Shaping a nanobody against a Fundidesulfovibrio Hpt domain

The target is an Hpt domain-containing protein from Fundidesulfovibrio, possibly just one domain of it. The site is a mostly helical surface with a short loop, mixing small nonpolar residues with charged ones.

Target sequence: MDINRVPQALRPLLPEFVASGRETLARVREAVAAGEWEAARKAAHALKGSCQLFQLRELGEAARLAEEALLRGEGAREELREFEELLEAVASGK

Starting nanobody: QVQLVESGGRLVQTGGSLRLSCAASGDTFSIETVGWFRQAPGKEREFVAAIDWDDRRTYYADSVAGRFTISRDNAKNTVALQMNSLKPEDTAIYYCAAKSKDSTDIRYGYWGQGTQVTVSS

In silico complex, binder last:
């Protein structure tokens, strides 16, 4: 994933984006563990929107797949793991 | 198939501590997540805590966060729920439940029989 594709105007906001993504990912996982489908889907949907704005396509795709799995009543474990790995790569500048 | 058996429920005083245990048997390789749920008289069953079987990530309901700790024994197929600072509101039947790796369903498919916890004032 190429962080250099992030629009220059948005790069100063990357730390807030990463922090928000970590918090939302934690909410998705908590809702899944509790069996709360609506809360999990809603949180996953929010992840997708901000990834598109930052042009982080691989991250956005992982969020989309997670939301789709949750809409089917599925746990999305691998999709969330992929999202987390990509998010941490953004955090480290890779 | 997975079998789950809870133990450790009893009567305790407000402010006391109690440790519940959940023993898993059968196809324990198929376990993805183990959770604790509780149901008080006249109320719906509610989530308490869960632990992912392999990576041990933990999750807690807000009502028990900071008071309860879920853990898995490395050498055994058991999951424990350490309950501290117990309140009368914690009085309930506590159920152990498991999700299978073989199911994509978000719901818990395996359930124990429950163990009664009563917290007196």
């Amino acid at each position: 994933m190429d962080i250099n594709r992030v629009p220059q105007a948005l790069r100063p906001l990357l730390p807030e984006f990463v922090a928000s993504g970590r918090e939302t990912l934690a909410r998705v996982r908590e809702a899944v563990a509790a069996g709360e489908w609506e809360a999990a889907r809603k949180a996953a949907h929010a992840l997708k929107g901000s990834c598109q704005l930052f042009q982080l396509r691989e991250l956005g795709e992982a969020a989309r797949l997670a939301e789709e799995a949750l809409l089917r009543g599925e746990g999305a474990r691998e999709e969330l793991r992929e999202f987390e790995e990509l998010l941490e790569a953004v955090a480290s500048g890779k | 198939q997975v079998q789950l058996v809870e133990s450790g429920g009893r009567l305790v005083q407000t402010g006391g501590s109690l440790r519940l245990s959940c023993a898993a048997s059968g196809d324990t390789f198929s376990i993805e997540t183990v959770g604790w749920f509780r149901q008080a008289p006249g109320k719906e069953r509610e989530f308490v805590a869960a632990i992912d079987w392999d990576d041990r990530r933990t999750y807690y309901a807000d009502s028990v966060a900071g008071r309860f700790t879920i853990s898995r024994d490395n050498a055994k197929n058991t999951v424990a729920l350490q309950m501290n600072s117990l309140k009368p509101e914690d009085t309930a039947i506590y159920y152990c439940a498991a999700k299978s790796k073989d199911s994509t369903d978000i719901r818990y498919g395996y359930w124990g029989q429950g163990t009664q916890v009563t917290v007196s004032s």

All structures and outcomes here are model predictions, untested by experiment. Numbering runs sequentially along each chain, without an antibody scheme. Each step mutates the current lead, initially the starting nanobody, and is compared with it. Mutated residues always belong to the binder.

Q: How is K99→F + I106→D + R107→G predicted to change binding?

A: In CDR3, K99 hydrogen-bonds to the backbone of target V32. I106 packs against target V32, W37 and G73, sharing a backbone hydrogen bond with G73, while R107 has no steady partner. The trio erodes predicted binding and is dropped. No reliable pose emerges; losing lysine's donor or putting charge on a nonpolar patch could be responsible.

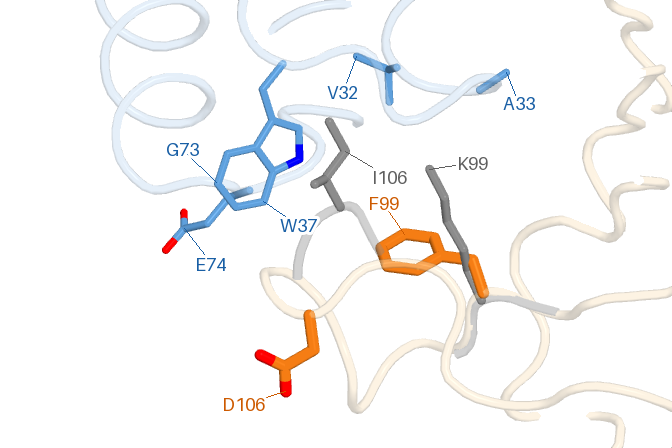
I106→D and K99→F overlaid on the lead's pose near target V32, W37 and G73, with old side chains gray, new ones orange and target residues blue. These views use one predicted model apiece and draw its polar contacts as dashes; a bond that most other predictions lack is treated as absent in the text.

Q: Which direction does predicted binding move with Y59→K + R107→N?

A: Y59 in CDR2 lies against target R29, E30 and A33; R107 makes no lasting contact. Binding is predicted to move downward, so the lead stands. The variant's placement is uncertain, but flexible lysine may be a poor substitute for a flat ring against this helix.

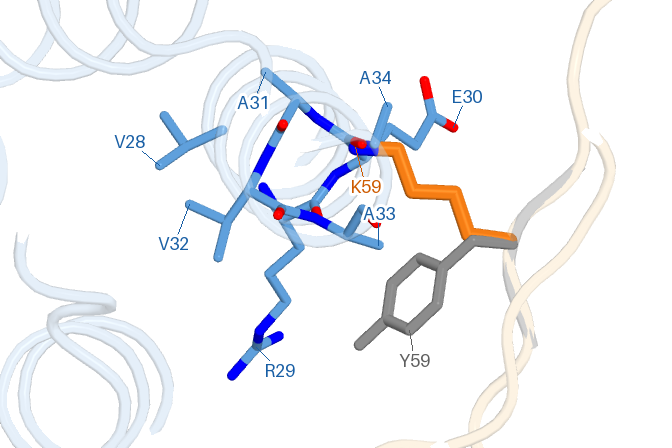
Y59→K overlaid on the lead's pose by target R29, E30 and A33.

Q: How is the computed favourability of binding affected by A50→S + D55→N + R57→Y?

A: In CDR2, A50 grazes target A33 and D55 forms a salt bridge with target R77. R57 bridges to target E84 and packs against the like-charged R29. Computed favourability goes down, and the set is discarded. The pose is unresolved, possibly because both bridging charges are gone.

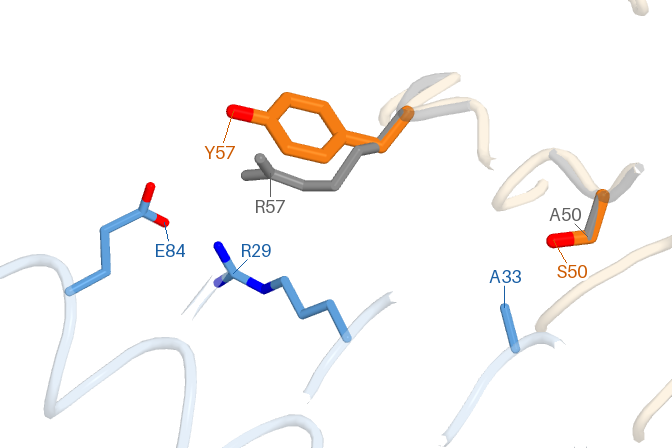
R57→Y and A50→S overlaid on the lead's pose near target R29, A33 and E84.

Q: What does A50→S + T104→I + R107→Q do to modelled binding?

A: T104 in CDR3 rests on target E74 and shares a backbone hydrogen bond with G75; A50 and R107 touch little. Modelled binding weakens, and nothing is kept. Without a dependable pose, no single mutation can be blamed.

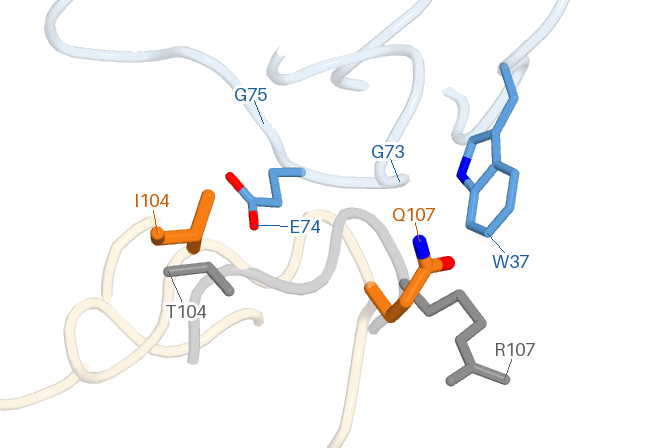
T104→I and R107→Q overlaid on the lead's pose near target W37 and E74.

Q: Which way is binding expected to move with T104→V?

A: The threonine holds the target loop at E74 and G75. Expected binding stays about flat, so T104 remains. Similarly shaped valine keeps both contacts, suggesting that the hydroxyl adds little.

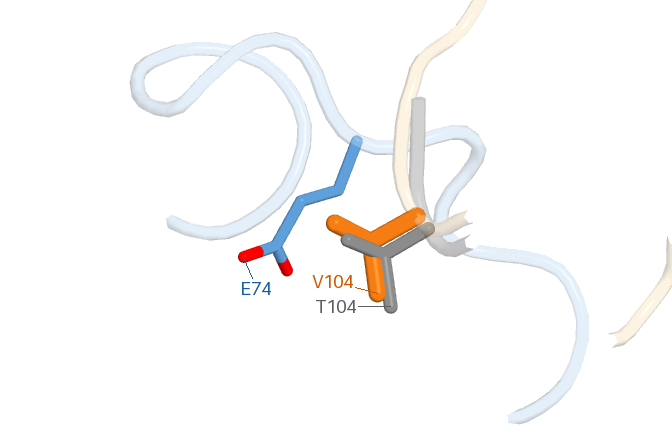
T104→V beside target E74.

Q: How does predicted favourability respond to I106→G + R107→G?

A: I106 covers target V32, W37 and G73, while R107 has no regular partner. Predicted favourability goes up, making this the current lead. The glycines only brush the target around W37, T104 loses its hold on E74 and G75, and binder D62 nears the like-charged target E30. These contacts do not explain the gain, though glycine may relieve strain in CDR3.

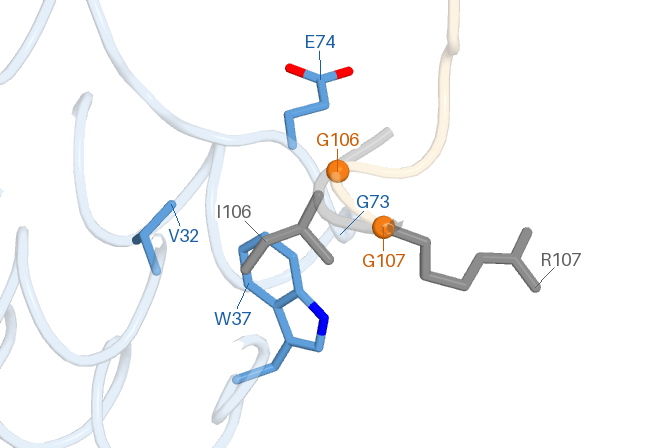
I106→G and R107→G near target V32, W37 and G73.

Q: How is R57→D + D105→L expected to change binding?

A: R57 sits against target R29 and bridges to E84; D105 in CDR3 skims target G73. The pair sharply erodes expected binding and is dropped. No trustworthy pose results. Aspartate might be repelled by target E84, but the leucine could also contribute.

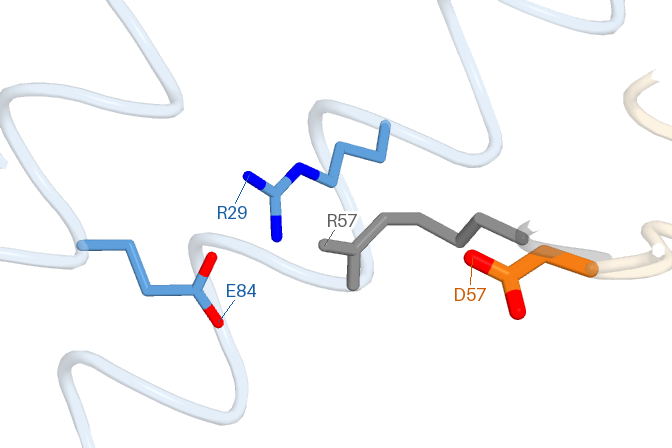
R57→D near target R29 and E84.

Q: Where does modelled binding go with Y59→Q + G106→E?

A: Y59 spans target R29, E30 and A33, and G106 lightly touches target W37 and G73. Modelled binding goes downward, leaving the lead unchanged. The pose is unclear; losing the ring or crowding a charge against W37 may matter.

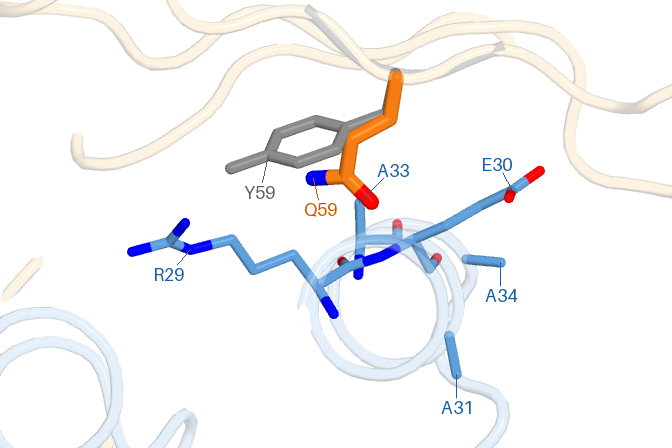
Y59→Q overlaid on the lead's pose by target R29, E30 and A33.

Q: How is computed favourability affected by Y59→R + T104→D?

A: Y59 packs on the target helix, while T104 now only grazes target G73 and E74. Computed favourability drops steeply, and neither is kept. The model cannot place this variant confidently. Besides removing the ring, the pair may set like charges against target R29 and E74.

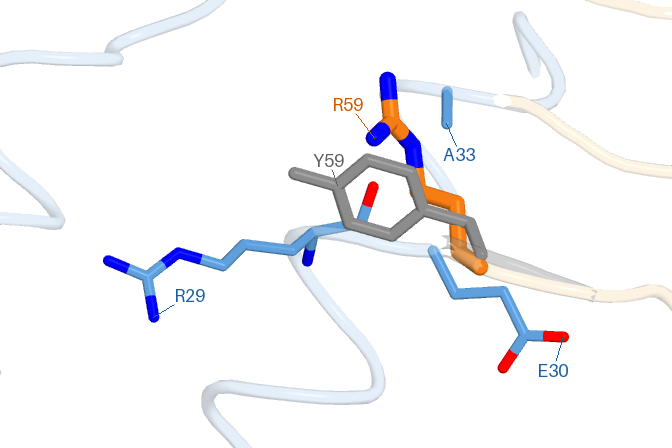
Y59→R overlaid on the lead's pose by target R29, E30 and A33.

Q: How is Y108→F predicted to change binding?

A: Y108 in CDR3 hydrogen-bonds to the backbone of target A33. The mutation severely erodes predicted binding, so tyrosine stays. No convincing pose remains. Phenylalanine lacks only the hydroxyl, which points to that hydrogen bond as an anchor.

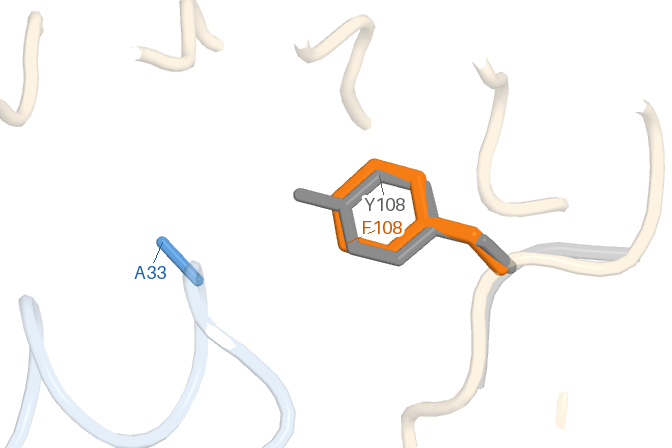
Y108→F overlaid on the lead's pose beside target A33.

Q: Which direction does expected binding move with T104→R?

A: T104 makes only glancing contact with target G73 and E74. Expected binding moves upward, and this becomes the current lead. Arginine forms salt bridges with target E74 and E79, packs on E74 and restores the backbone bond to G75. Reaching both acids apparently outweighs the nearby positive target R72 and a lost bridge between binder D52 and target R77.

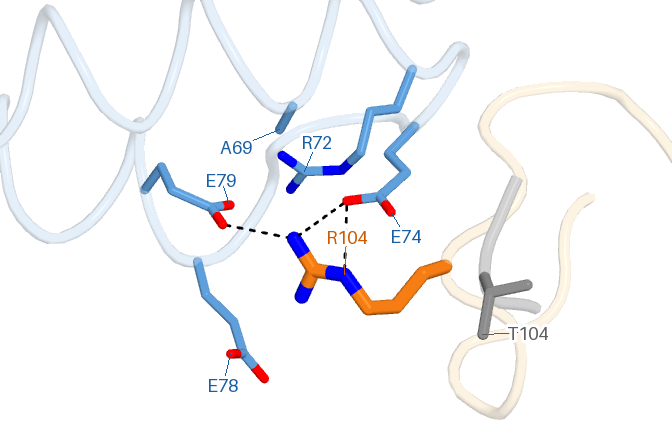
T104→R near target R72, E74 and E79, with the old binder overlaid on the new pose.

Q: What happens to modelled favourability with D52→E?

A: D52 in CDR2 now has no steady partner. Modelled favourability is essentially unaffected, and the lead stands. The longer glutamate just reaches target R29, probably too lightly to matter.

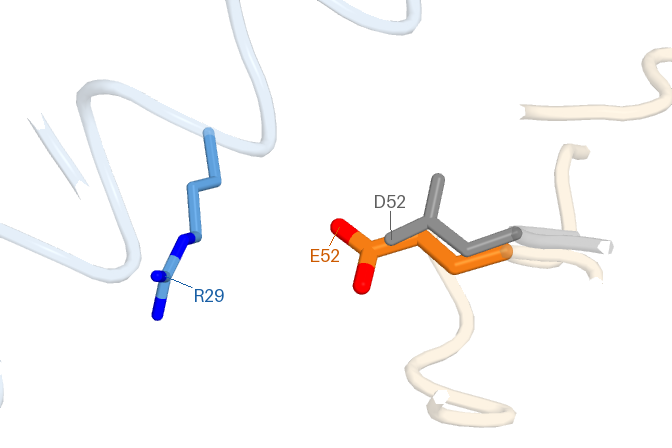
D52→E beside target R29.

Q: How is D52→E + K101→L expected to change binding?

A: D52 is unengaged, and K101 in CDR3 brushes target R77. The pair leaves expected binding about as is and is not adopted. E52 grazes target R29 and leucine packs on R77, but binder R57 loses its bridge to target E84, so the effects may cancel.

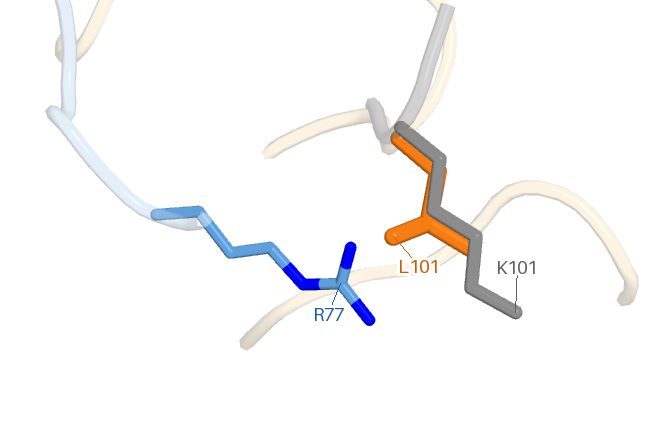
K101→L beside target R77.

Q: Which way does predicted binding move with D52→E + K101→L + G107→R?

A: D52 has no steady contact, K101 skims target R77, and G107 skims target W37. Predicted binding moves upward, and all three enter the current lead. Again E52 grazes target R29, L101 packs on R77 and the E84 bridge goes, but binder D55 gains a bridge to target R81. Only G107→R distinguishes this from the previous step. Since R107 merely brushes W37, its benefit is probably indirect.

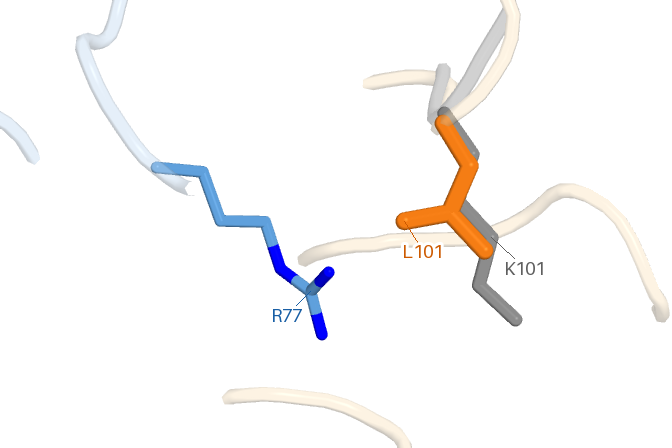
K101→L next to target R77.

Q: How is computed favourability affected by R104→T + Y108→F?

A: R104 bridges to target E74 and E79, while Y108 hydrogen-bonds to and packs on target A33. Computed favourability falls a long way, and both are rejected. There is no settled pose, plausibly because two anchors disappear together.

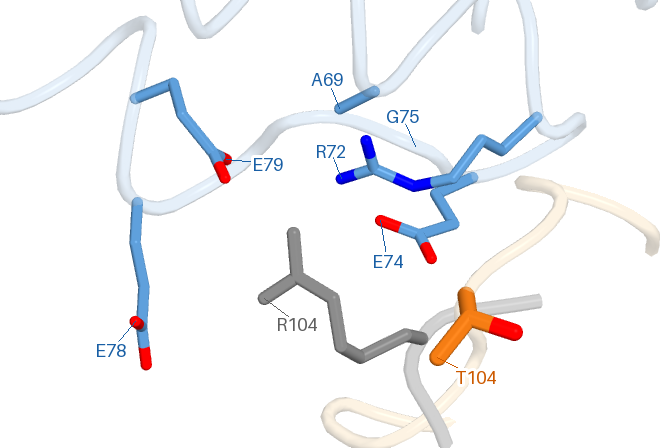
R104→T overlaid on the lead's pose near target E74, G75 and E79.

Q: What does R104→T alone do to modelled binding?

A: Besides its salt bridges, R104 shares a backbone bond with target G75. The mutation greatly erodes modelled binding, so arginine stays. Threonine only grazes target G73 and E74, and binder G106 loses the backbone bond it has in the lead with G73. The salt bridges seem to hold this stretch of CDR3 in place.

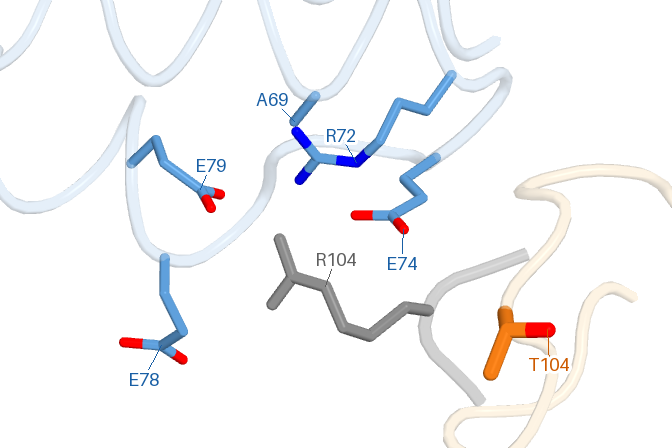
R104→T near target E74 and E79.

Q: Where is binding expected to go with E32→Y + R104→S?

A: E32 in CDR1 packs on and bridges to target R77; R104 grips target E74 and E79. Expected binding goes far downward, and the lead holds. Tyrosine keeps the packing without the bridge, and serine has no steady contact. Binder D55, L101 and G106 lose contacts, R57 regains target E84, and D105 presses on the like-charged target E74. Losing R104 may be cause enough.

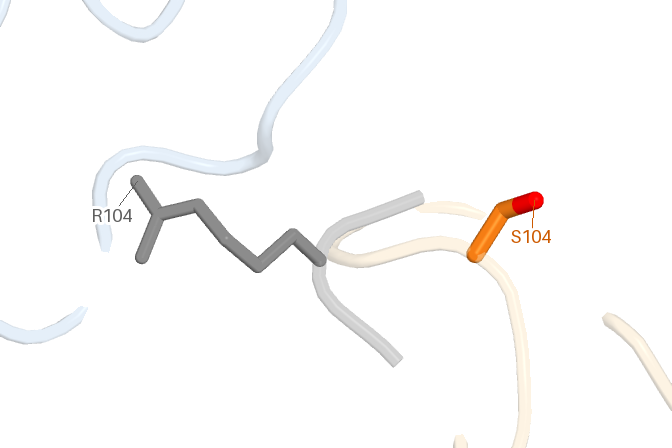
R104→S, with the old binder overlaid on the new pose and no target residue near enough to draw.

Q: How does predicted favourability respond to E32→Y + E52→G?

A: E32 pairs with target R77, and E52 lightly touches target R29. Predicted favourability goes down sharply, and neither is kept. The pose is indeterminate. The lost R77 bridge is a likely cause, though glycine could also loosen CDR2.

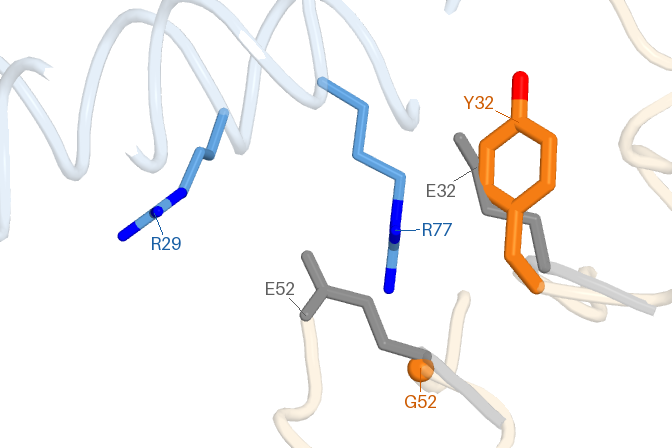
E32→Y and E52→G overlaid on the lead's pose near target R29 and R77.

The best design carries D52→E + K101→L + T104→R + I106→G, with R107 restored. It is predicted to bind far better than the start, with moderate confidence in its interface.

Final nanobody: QVQLVESGGRLVQTGGSLRLSCAASGDTFSIETVGWFRQAPGKEREFVAAIEWDDRRTYYADSVAGRFTISRDNAKNTVALQMNSLKPEDTAIYYCAAKSLDSRDGRYGYWGQGTQVTVSS

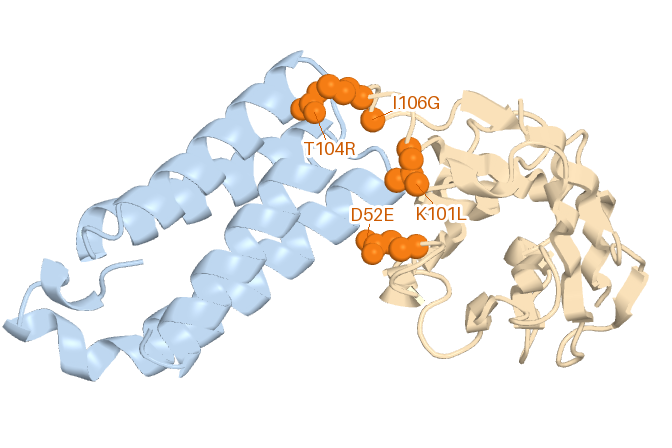
The final complex, with the target pale blue, the binder pale orange and side chains that differ from the start as orange spheres.

The predictions favor two binder anchors most clearly: arginine at 104, reaching target E74 and E79, and tyrosine at 108, bonding to the backbone of target A33. They also favor glycine at 106 against the target loop and, in this setting, arginine at 107.

Less directly, they support keeping acidic E32 and D55 facing target R77, aromatic F47 and Y59 over target A33, R57 against target R29, and K99 as a donor to the backbone of target V32. Glutamate at 52 and leucine at 101 are tolerated, without a clear benefit of their own.

The predictions argue against shortening R104 or removing the Y108 hydroxyl. Acids at 104 or 106 and replacements for Y59 also look unfavourable, although these appear only alongside other mutations.